Student: The target is a head-tail connector protein from Dethiosulfovibrionaceae.

Target sequence: MTVTEPITLDEAKAHLRVEFADDDAYISALITAAREYAEAFQNRLIAARTWGEGETAPEGETVEPAGAMERQAMLLLIGHWYANREAVAVGASGSEVPLAATELLYFNRRWPV

Starting minibinder: GLREEQFRIVEEIRERVESDYRYPKSFIETEFPELAEELLADLERRYRKRIRVLDEWERKVREGKAKFKTKEEFRAKVISLMN

Folding the sequences together gives this model.
Amino acid sequence: MTVTEPITLDEAKAHLRVEFADDDAYISALITAAREYAEAFQNRLIAARTWGEGETAPEGETVEPAGAMERQAMLLLIGHWYANREAVAVGASGSEVPLAATELLYFNRRWPV
Amino acid sequence: GLREEQFRIVEEIRERVESDYRYPKSFIETEFPELAEELLADLERRYRKRIRVLDEWERKVREGKAKFKTKEEFRAKVISLMN
């Protein structure tokens, strides 16, 4: 199963103002982490999934593609974690996530019944 | 009766949707002035979708077309259409 990330490496690097390739693998990991955070926060899938040969899509899973608000939130998360890369390793990012990112994610959270 | 409870449920959800729209709109205008047009367009699109669902279901309740056994089943259906 392959996920098409809503934020491309080039987009993330432009946001970070990074022109070198040395951190490409790390920035790619931050992109994935930001998407996973946003999906957990909203309790919904926001990135397209593609299943390879011999794989079966889980029944009932629905993707609502990331919009401008989710994209901006993910860029803020990536920027925050990149600037504080030591803190990301110990999981502090969850308690120090930028308020702006969570405010942008809030409107589209899945409602409790 | 159940119809009256259905109206109350739609109104409660509508009040929540209005509240959830008002704050992010102000926040975006204040904190992201250079990106406000794009972010507000996205927020507005989502808001209008939810209002359209609520207006449709309010009409169905008024016309007696919201056939559910319990208010809990009705609420879950309306919420599912918003999620």

All structures and binding effects here are predicted, not measured. What does isoleucine in place of the binder's Leu39 do?

Tutor: Predicted binding is weaker, so the starting design remains the parent, the best so far. Both side chains touch target Ala68 and Met69, but nearby contacts shift, perhaps because isoleucine branches closer to the backbone.

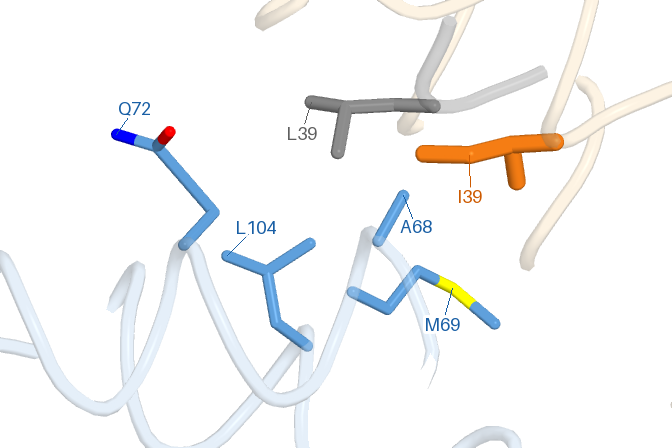
Isoleucine (orange) in place of Leu39 (gray), with target Ala68, Met69, Gln72 and Leu104 in blue. Dashes in these pictures mark polar contacts in a single prediction; a bond that most other predictions lack is treated as absent in the text.

Student: What about tyrosine in place of Leu35, isoleucine in place of Arg50 and tryptophan in place of Ala76?

Tutor: They are expected to hurt greatly. In the parent, Leu35 meets target Gln72, Arg50 hydrogen-bonds to the backbone of target Phe107, and Ala76 grazes target Val113. The variant cannot be placed reliably, and no single mutation can be blamed.

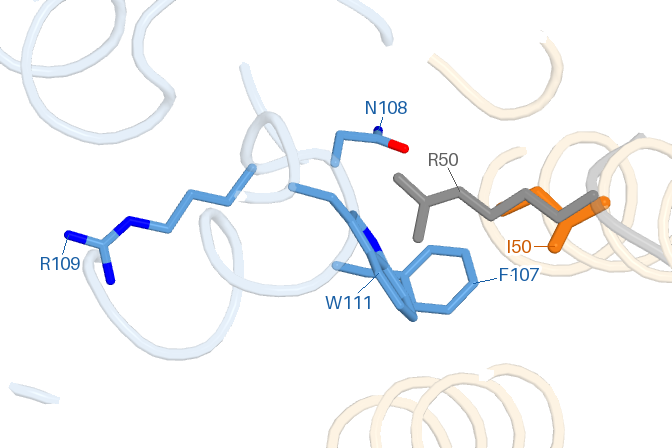
Isoleucine in place of Arg50, near target Phe107, Asn108, Arg109 and Trp111.

Student: And threonine in place of Ile28, with arginine in place of Glu38?

Tutor: The modelled interaction gets much weaker. Ile28 normally rests against target Leu104, and Glu38 against target Ala68. Polar threonine may suit that leucine poorly, but the new contacts are uncertain.

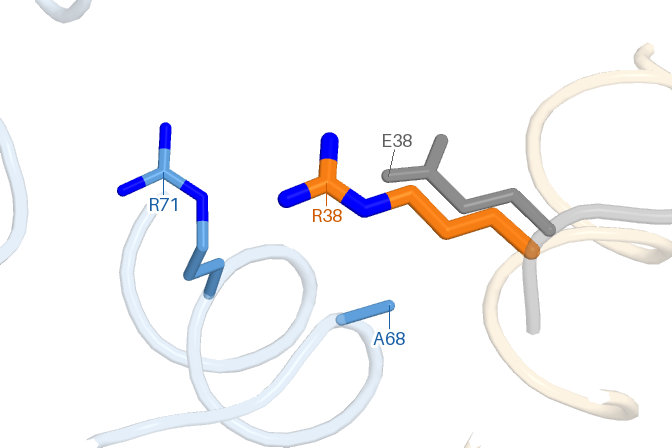
Arginine in place of Glu38, overlaid on the parent's pose beside target Ala68 and Arg71.

Student: How does glutamate in place of Asp20 fare?

Tutor: Predicted binding is stronger, and this becomes the parent. Aspartate touches target Phe107; glutamate also reaches target Tyr106 and forms a salt bridge with target Arg109. Its extra carbon probably brings the negative charge within range.

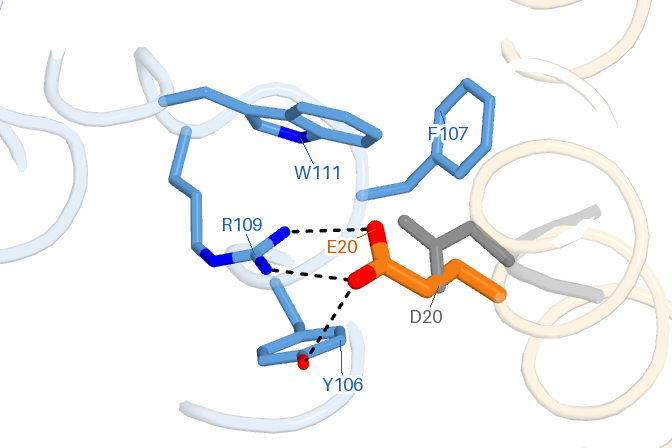
Glutamate in place of Asp20, with target Tyr106, Phe107 and Arg109.

Student: What follows from threonine in place of Asp42, methionine in place of Leu43 and tyrosine in place of Ser80?

Tutor: Much weaker predicted binding, with no dependable arrangement. Asp42 hydrogen-bonds to the backbone of target Ala68 and Met69, apparently capping that helix, which threonine may do poorly. However, Leu43 against target Met69 and Phe107, and Ser80 near target Val113, change too.

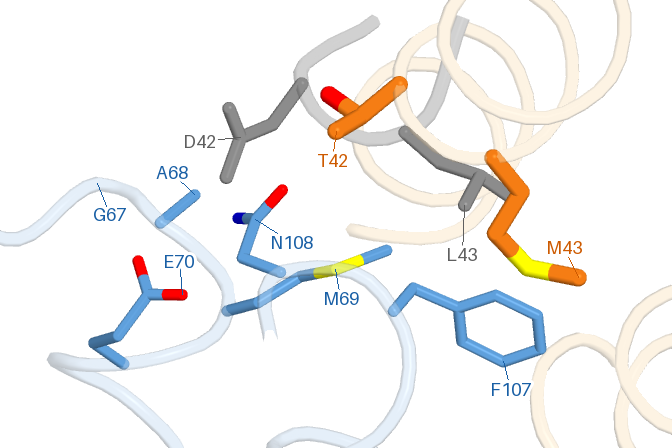
Threonine in place of Asp42 and methionine in place of Leu43, with target Ala68, Met69 and Phe107.

Student: And histidine in place of Arg16, plus proline in place of Phe27?

Tutor: The pair is expected to hurt badly. Arg16 lies against target Trp111, and Phe27 against target Ala100 and Glu103. Proline could disrupt the binder's first helix, though how this variant sits is unresolved.

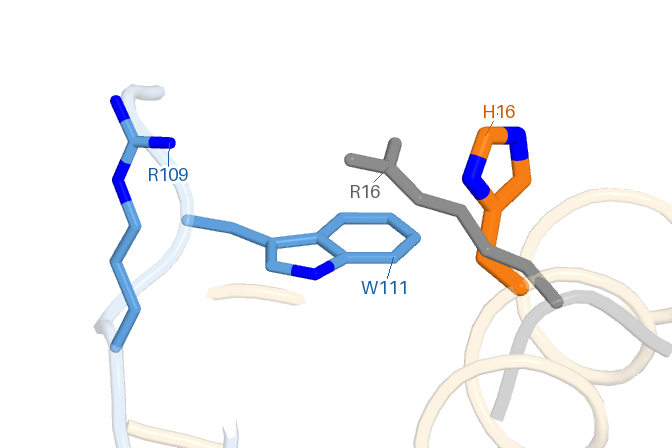
Histidine in place of Arg16, beside target Arg109 and Trp111.

Student: What about histidine in place of Arg46 and phenylalanine in place of Tyr47?

Tutor: Predicted binding is about the same, so the parent stays. Arg46 touches target Met69, Phe107 and Asn108 and forms a salt bridge with target Glu70. Histidine keeps only Asn108, adding a hydrogen bond that may compensate. Position 47 loses steady contact with target Phe107.

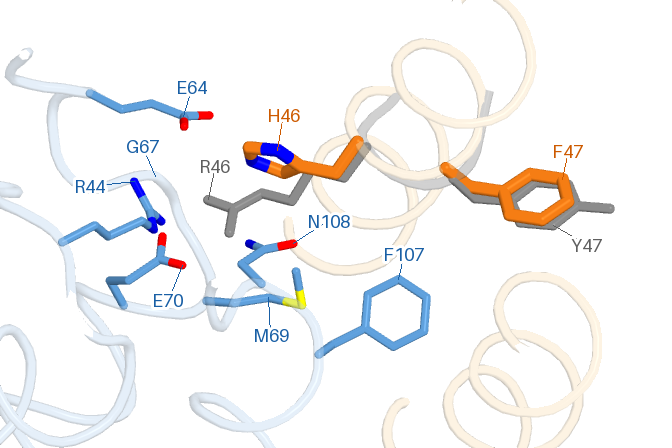
Histidine in place of Arg46 and phenylalanine in place of Tyr47, with target Glu70, Phe107 and Asn108.

Student: How about methionine in place of Leu43 and asparagine in place of Tyr47?

Tutor: The modelled interaction gets far weaker. Methionine still meets target Met69, but both positions lose target Phe107, as does the binder's Glu20. That suggests the ring needs its nonpolar cover.

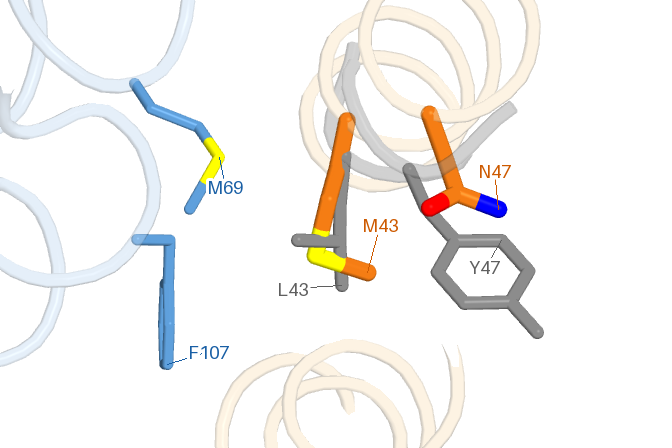
Methionine in place of Leu43 and asparagine in place of Tyr47, with target Met69 and Phe107.

Student: What does glutamine in place of Arg46 do?

Tutor: It is expected to hurt greatly. Shorter and uncharged, glutamine loses the salt bridge to target Glu70 and only brushes target Phe107 and Asn108. It also lacks histidine's hydrogen bond, which may explain the difference between those trials.

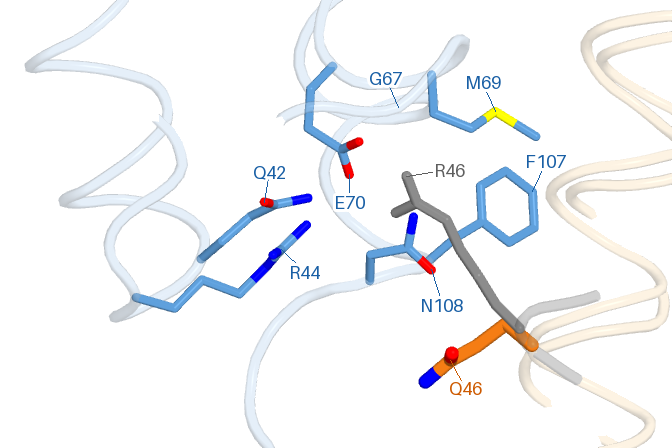
Glutamine in place of Arg46, near target Glu70, Phe107 and Asn108.

Student: And glutamate in place of Leu43?

Tutor: Predicted binding is far weaker, and no reliable complex emerges. Leucine sits against target Met69 and Phe107, where burying a charge is probably costly.

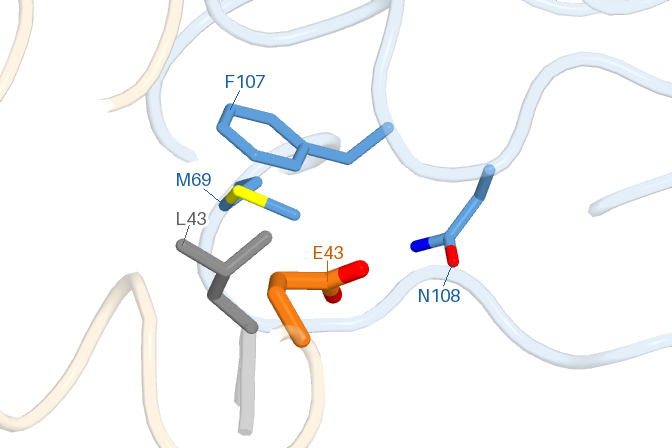
Glutamate in place of Leu43, with target Met69, Phe107 and Asn108.

Student: What about tyrosine in place of Glu20, histidine in place of Phe32 and glutamate in place of Asp42?

Tutor: Together they make the modelled interaction much weaker. At stake are Glu20's salt bridge, Asp42's hydrogen bonds and Phe32's contacts with target Gln72, Leu76 and Leu104. Without a trustworthy structure, the cause stays open.

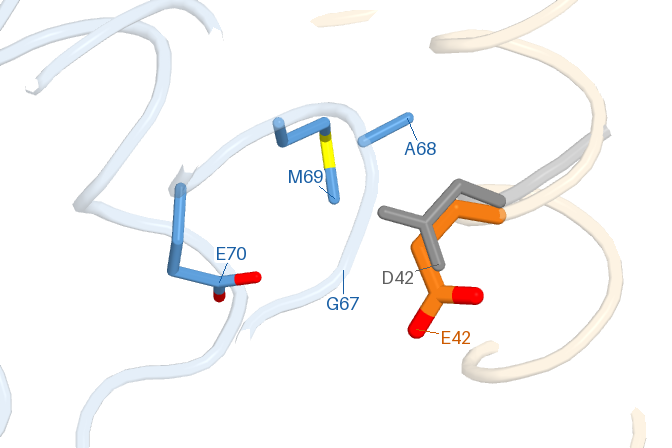
Glutamate in place of Asp42, overlaid on the parent's pose beside target Ala68, Met69 and Glu70.

Student: How does the trial with glutamine in place of Arg16 and phenylalanine in place of Tyr47 go?

Tutor: The modelled interaction gets stronger, and both mutations are carried forward. Position 16 still touches target Trp111, and position 47 target Phe107. Glutamine removes a positive charge near target Arg109, plausibly easing repulsion, though its effect isn't isolated. The binder's Arg46 also switches from target Glu70 to Glu64.

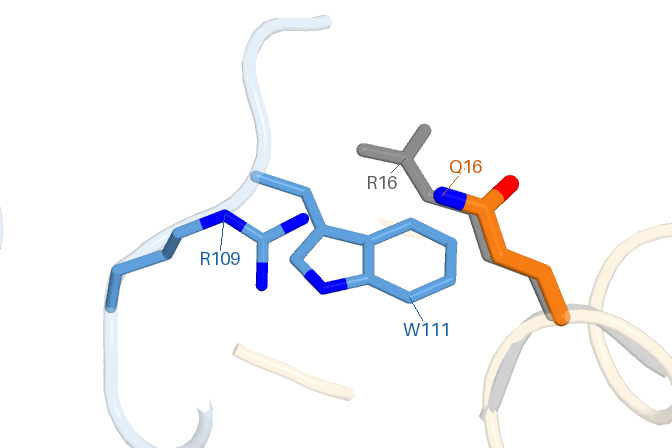
Glutamine in place of Arg16, beside target Arg109 and Trp111.

Student: And leucine in place of Pro24, leucine in place of Phe32 and lysine in place of Arg46?

Tutor: These are expected to help, and all three join the parent. Where proline grazes target Phe107, Leu24 meets target Met69. Leu32 keeps target Leu104 but gives up Gln72 and Leu76. Lys46 pairs with target Glu70 instead of Glu64, without arginine's close approach to target Arg44. Better nonpolar packing and less repulsion may both contribute.

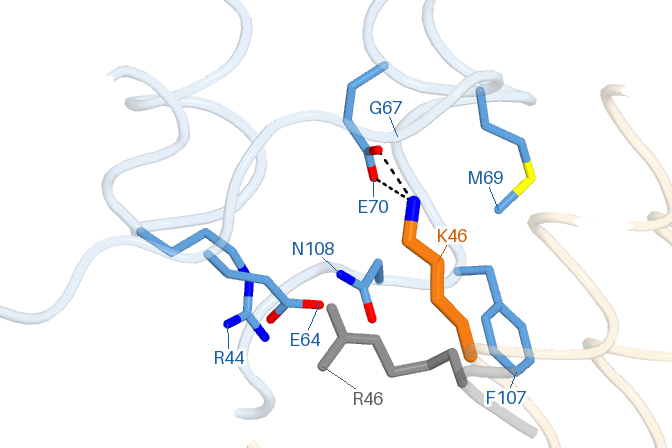
Lysine in place of Arg46, with target Arg44, Glu64, Met69 and Glu70.

Student: What about aspartate in place of Glu20, glutamine in place of Ala76 and histidine in place of Asn83?

Tutor: Predicted binding is much weaker. Aspartate loses target Tyr106 and Arg109, while position 76 still only skims target Val113. Histidine hydrogen-bonds to target Arg44 but loses asparagine's bond to the backbone of target Trp111. The binder's Ile13 and Gln16 also leave that tryptophan, so several losses may add up.

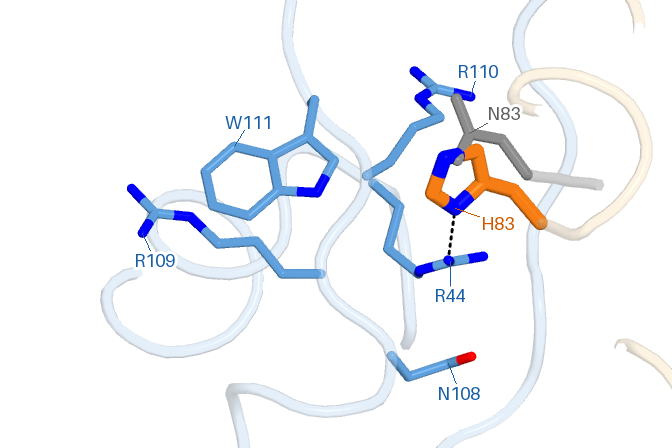
Histidine in place of Asn83, near target Arg44, Arg110 and Trp111.

Student: How do lysine in place of Phe27 and leucine in place of Arg50 fare?

Tutor: They are expected to hurt severely. Lysine gives up most of the ring's contact with target Ala100 and Glu103. Leucine still touches target Phe107, but its side chain cannot make arginine's hydrogen bonds to the backbone of target Phe107 and Arg109. Either loss could matter.

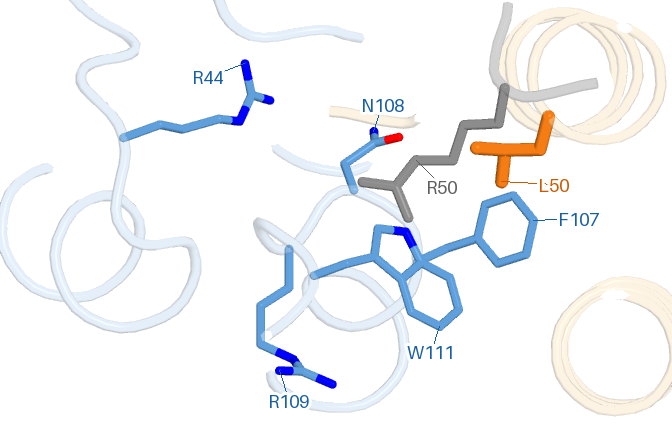
Leucine in place of Arg50, with target Arg44, Phe107 and Arg109.

Student: And phenylalanine in place of Tyr21?

Tutor: The modelled interaction hardly changes, so tyrosine stays. Either ring only brushes target Phe107, suggesting the hydroxyl adds little.

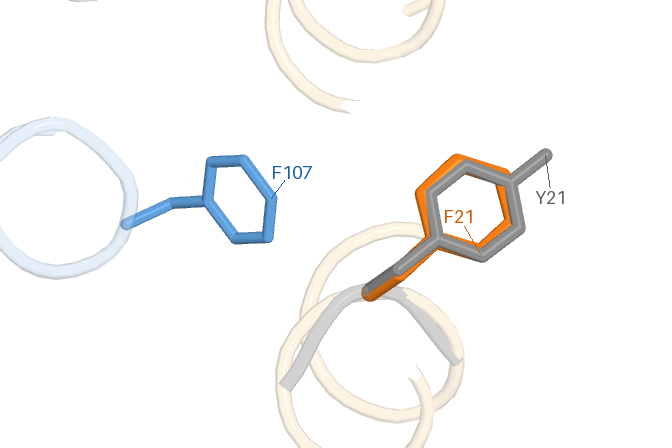
Phenylalanine in place of Tyr21, beside target Phe107.

Student: What about aspartate in place of Glu20 with tryptophan in place of Phe27?

Tutor: Predicted binding holds roughly level, and neither is kept. Aspartate again loses target Tyr106 and Arg109. Tryptophan retains target Ala100 and Glu103 and adds Leu104, while the binder's Tyr23 gains a hydrogen bond to target Glu103. Gains and losses may cancel.

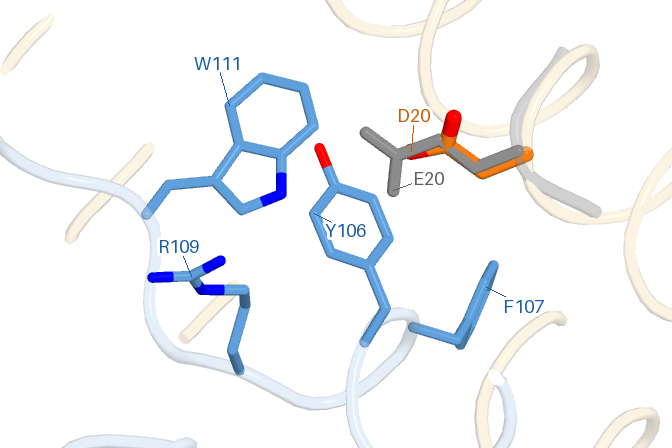
Aspartate in place of Glu20, with target Tyr106, Phe107 and Arg109.

Student: And glutamine in place of Glu20, methionine in place of Leu24 and aspartate in place of Asn83?

Tutor: The modelled interaction gets weaker. Glutamine loses target Tyr106 and the salt bridge to Arg109. Methionine keeps target Met69 and adds Glu103 and Leu104. Aspartate trades hydrogen bonds with target Arg44 and Trp111 for a salt bridge to target Arg110. The new contacts apparently fall short of the old.

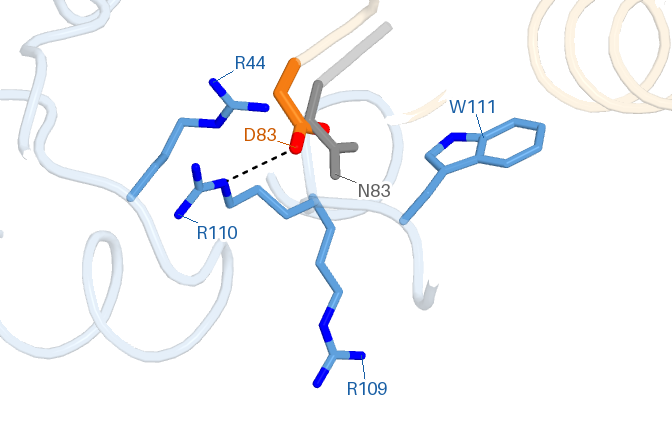
Aspartate in place of Asn83, near target Arg44, Arg110 and Trp111.

Student: What do lysine in place of Gln16 and isoleucine in place of Glu38 do?

Tutor: They are expected to make little difference, and the parent stands. Position 16 keeps target Trp111, and position 38 target Ala68. A positive charge at 16 is tolerated here, which cautions against crediting the earlier gain to charge alone.

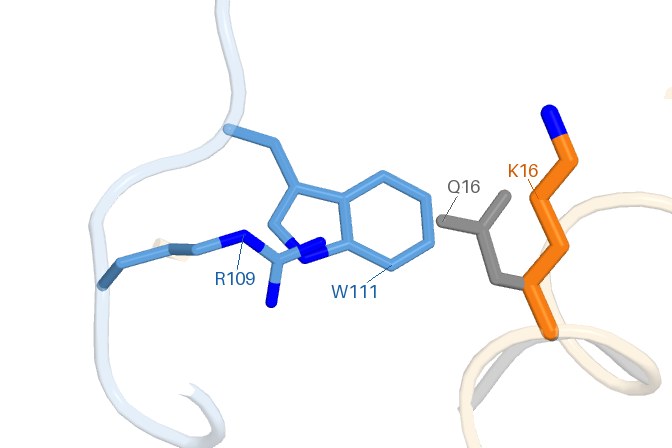
Lysine in place of Gln16, beside target Arg109 and Trp111.

Student: Which design is best overall?

Tutor: The one carrying Gln16, Glu20, Leu24, Leu32, Lys46 and Phe47. Its predicted binding is far stronger than the starting design's, and its interface is modelled with confidence.

Its sequence: GLREEQFRIVEEIREQVESEYRYLKSFIETELPELAEELLADLERKFRKRIRVLDEWERKVREGKAKFKTKEEFRAKVISLMN

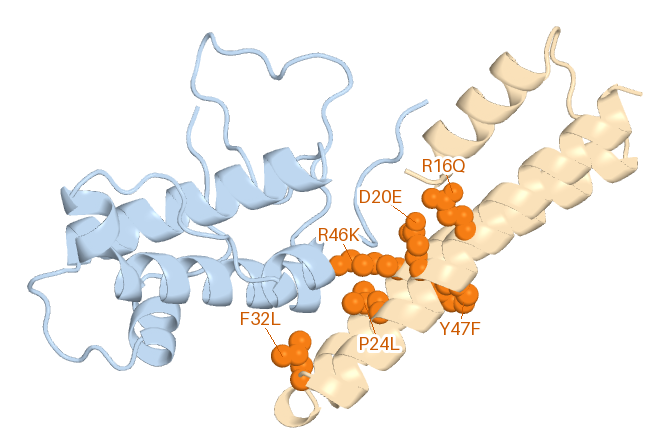
The final complex, with the target pale blue, the binder pale orange and side chains that differ from the start as orange spheres.

Student: What does this target want from a binder?

Tutor: The predictions favor nonpolar cover for target Met69, Leu104 and Phe107, supplied by the binder's Leu24, Ile28, Leu32, Leu39, Leu43 and Phe47. An aromatic ring at binder position 27 lies against target Ala100 and Glu103, while the binder's Ile13, Val17, Ile79 and Met82 surround target Trp111.

Around that core, they favor polar side chains with suitable reach: Glu20 for target Arg109, Lys46 for target Glu70, and Asp42, Arg50 and Asn83 for hydrogen bonds to the target's backbone. Binder positions 16, 21 and 38 appear to allow some variety.

The clearest things to avoid, each predicted to hurt alone, are isoleucine at 39, glutamate at 43 and glutamine at 46. The predictions also disfavor proline or lysine at 27, asparagine at 47, and replacing Asp42, Arg50 or Asn83, though that evidence comes only from combined mutations.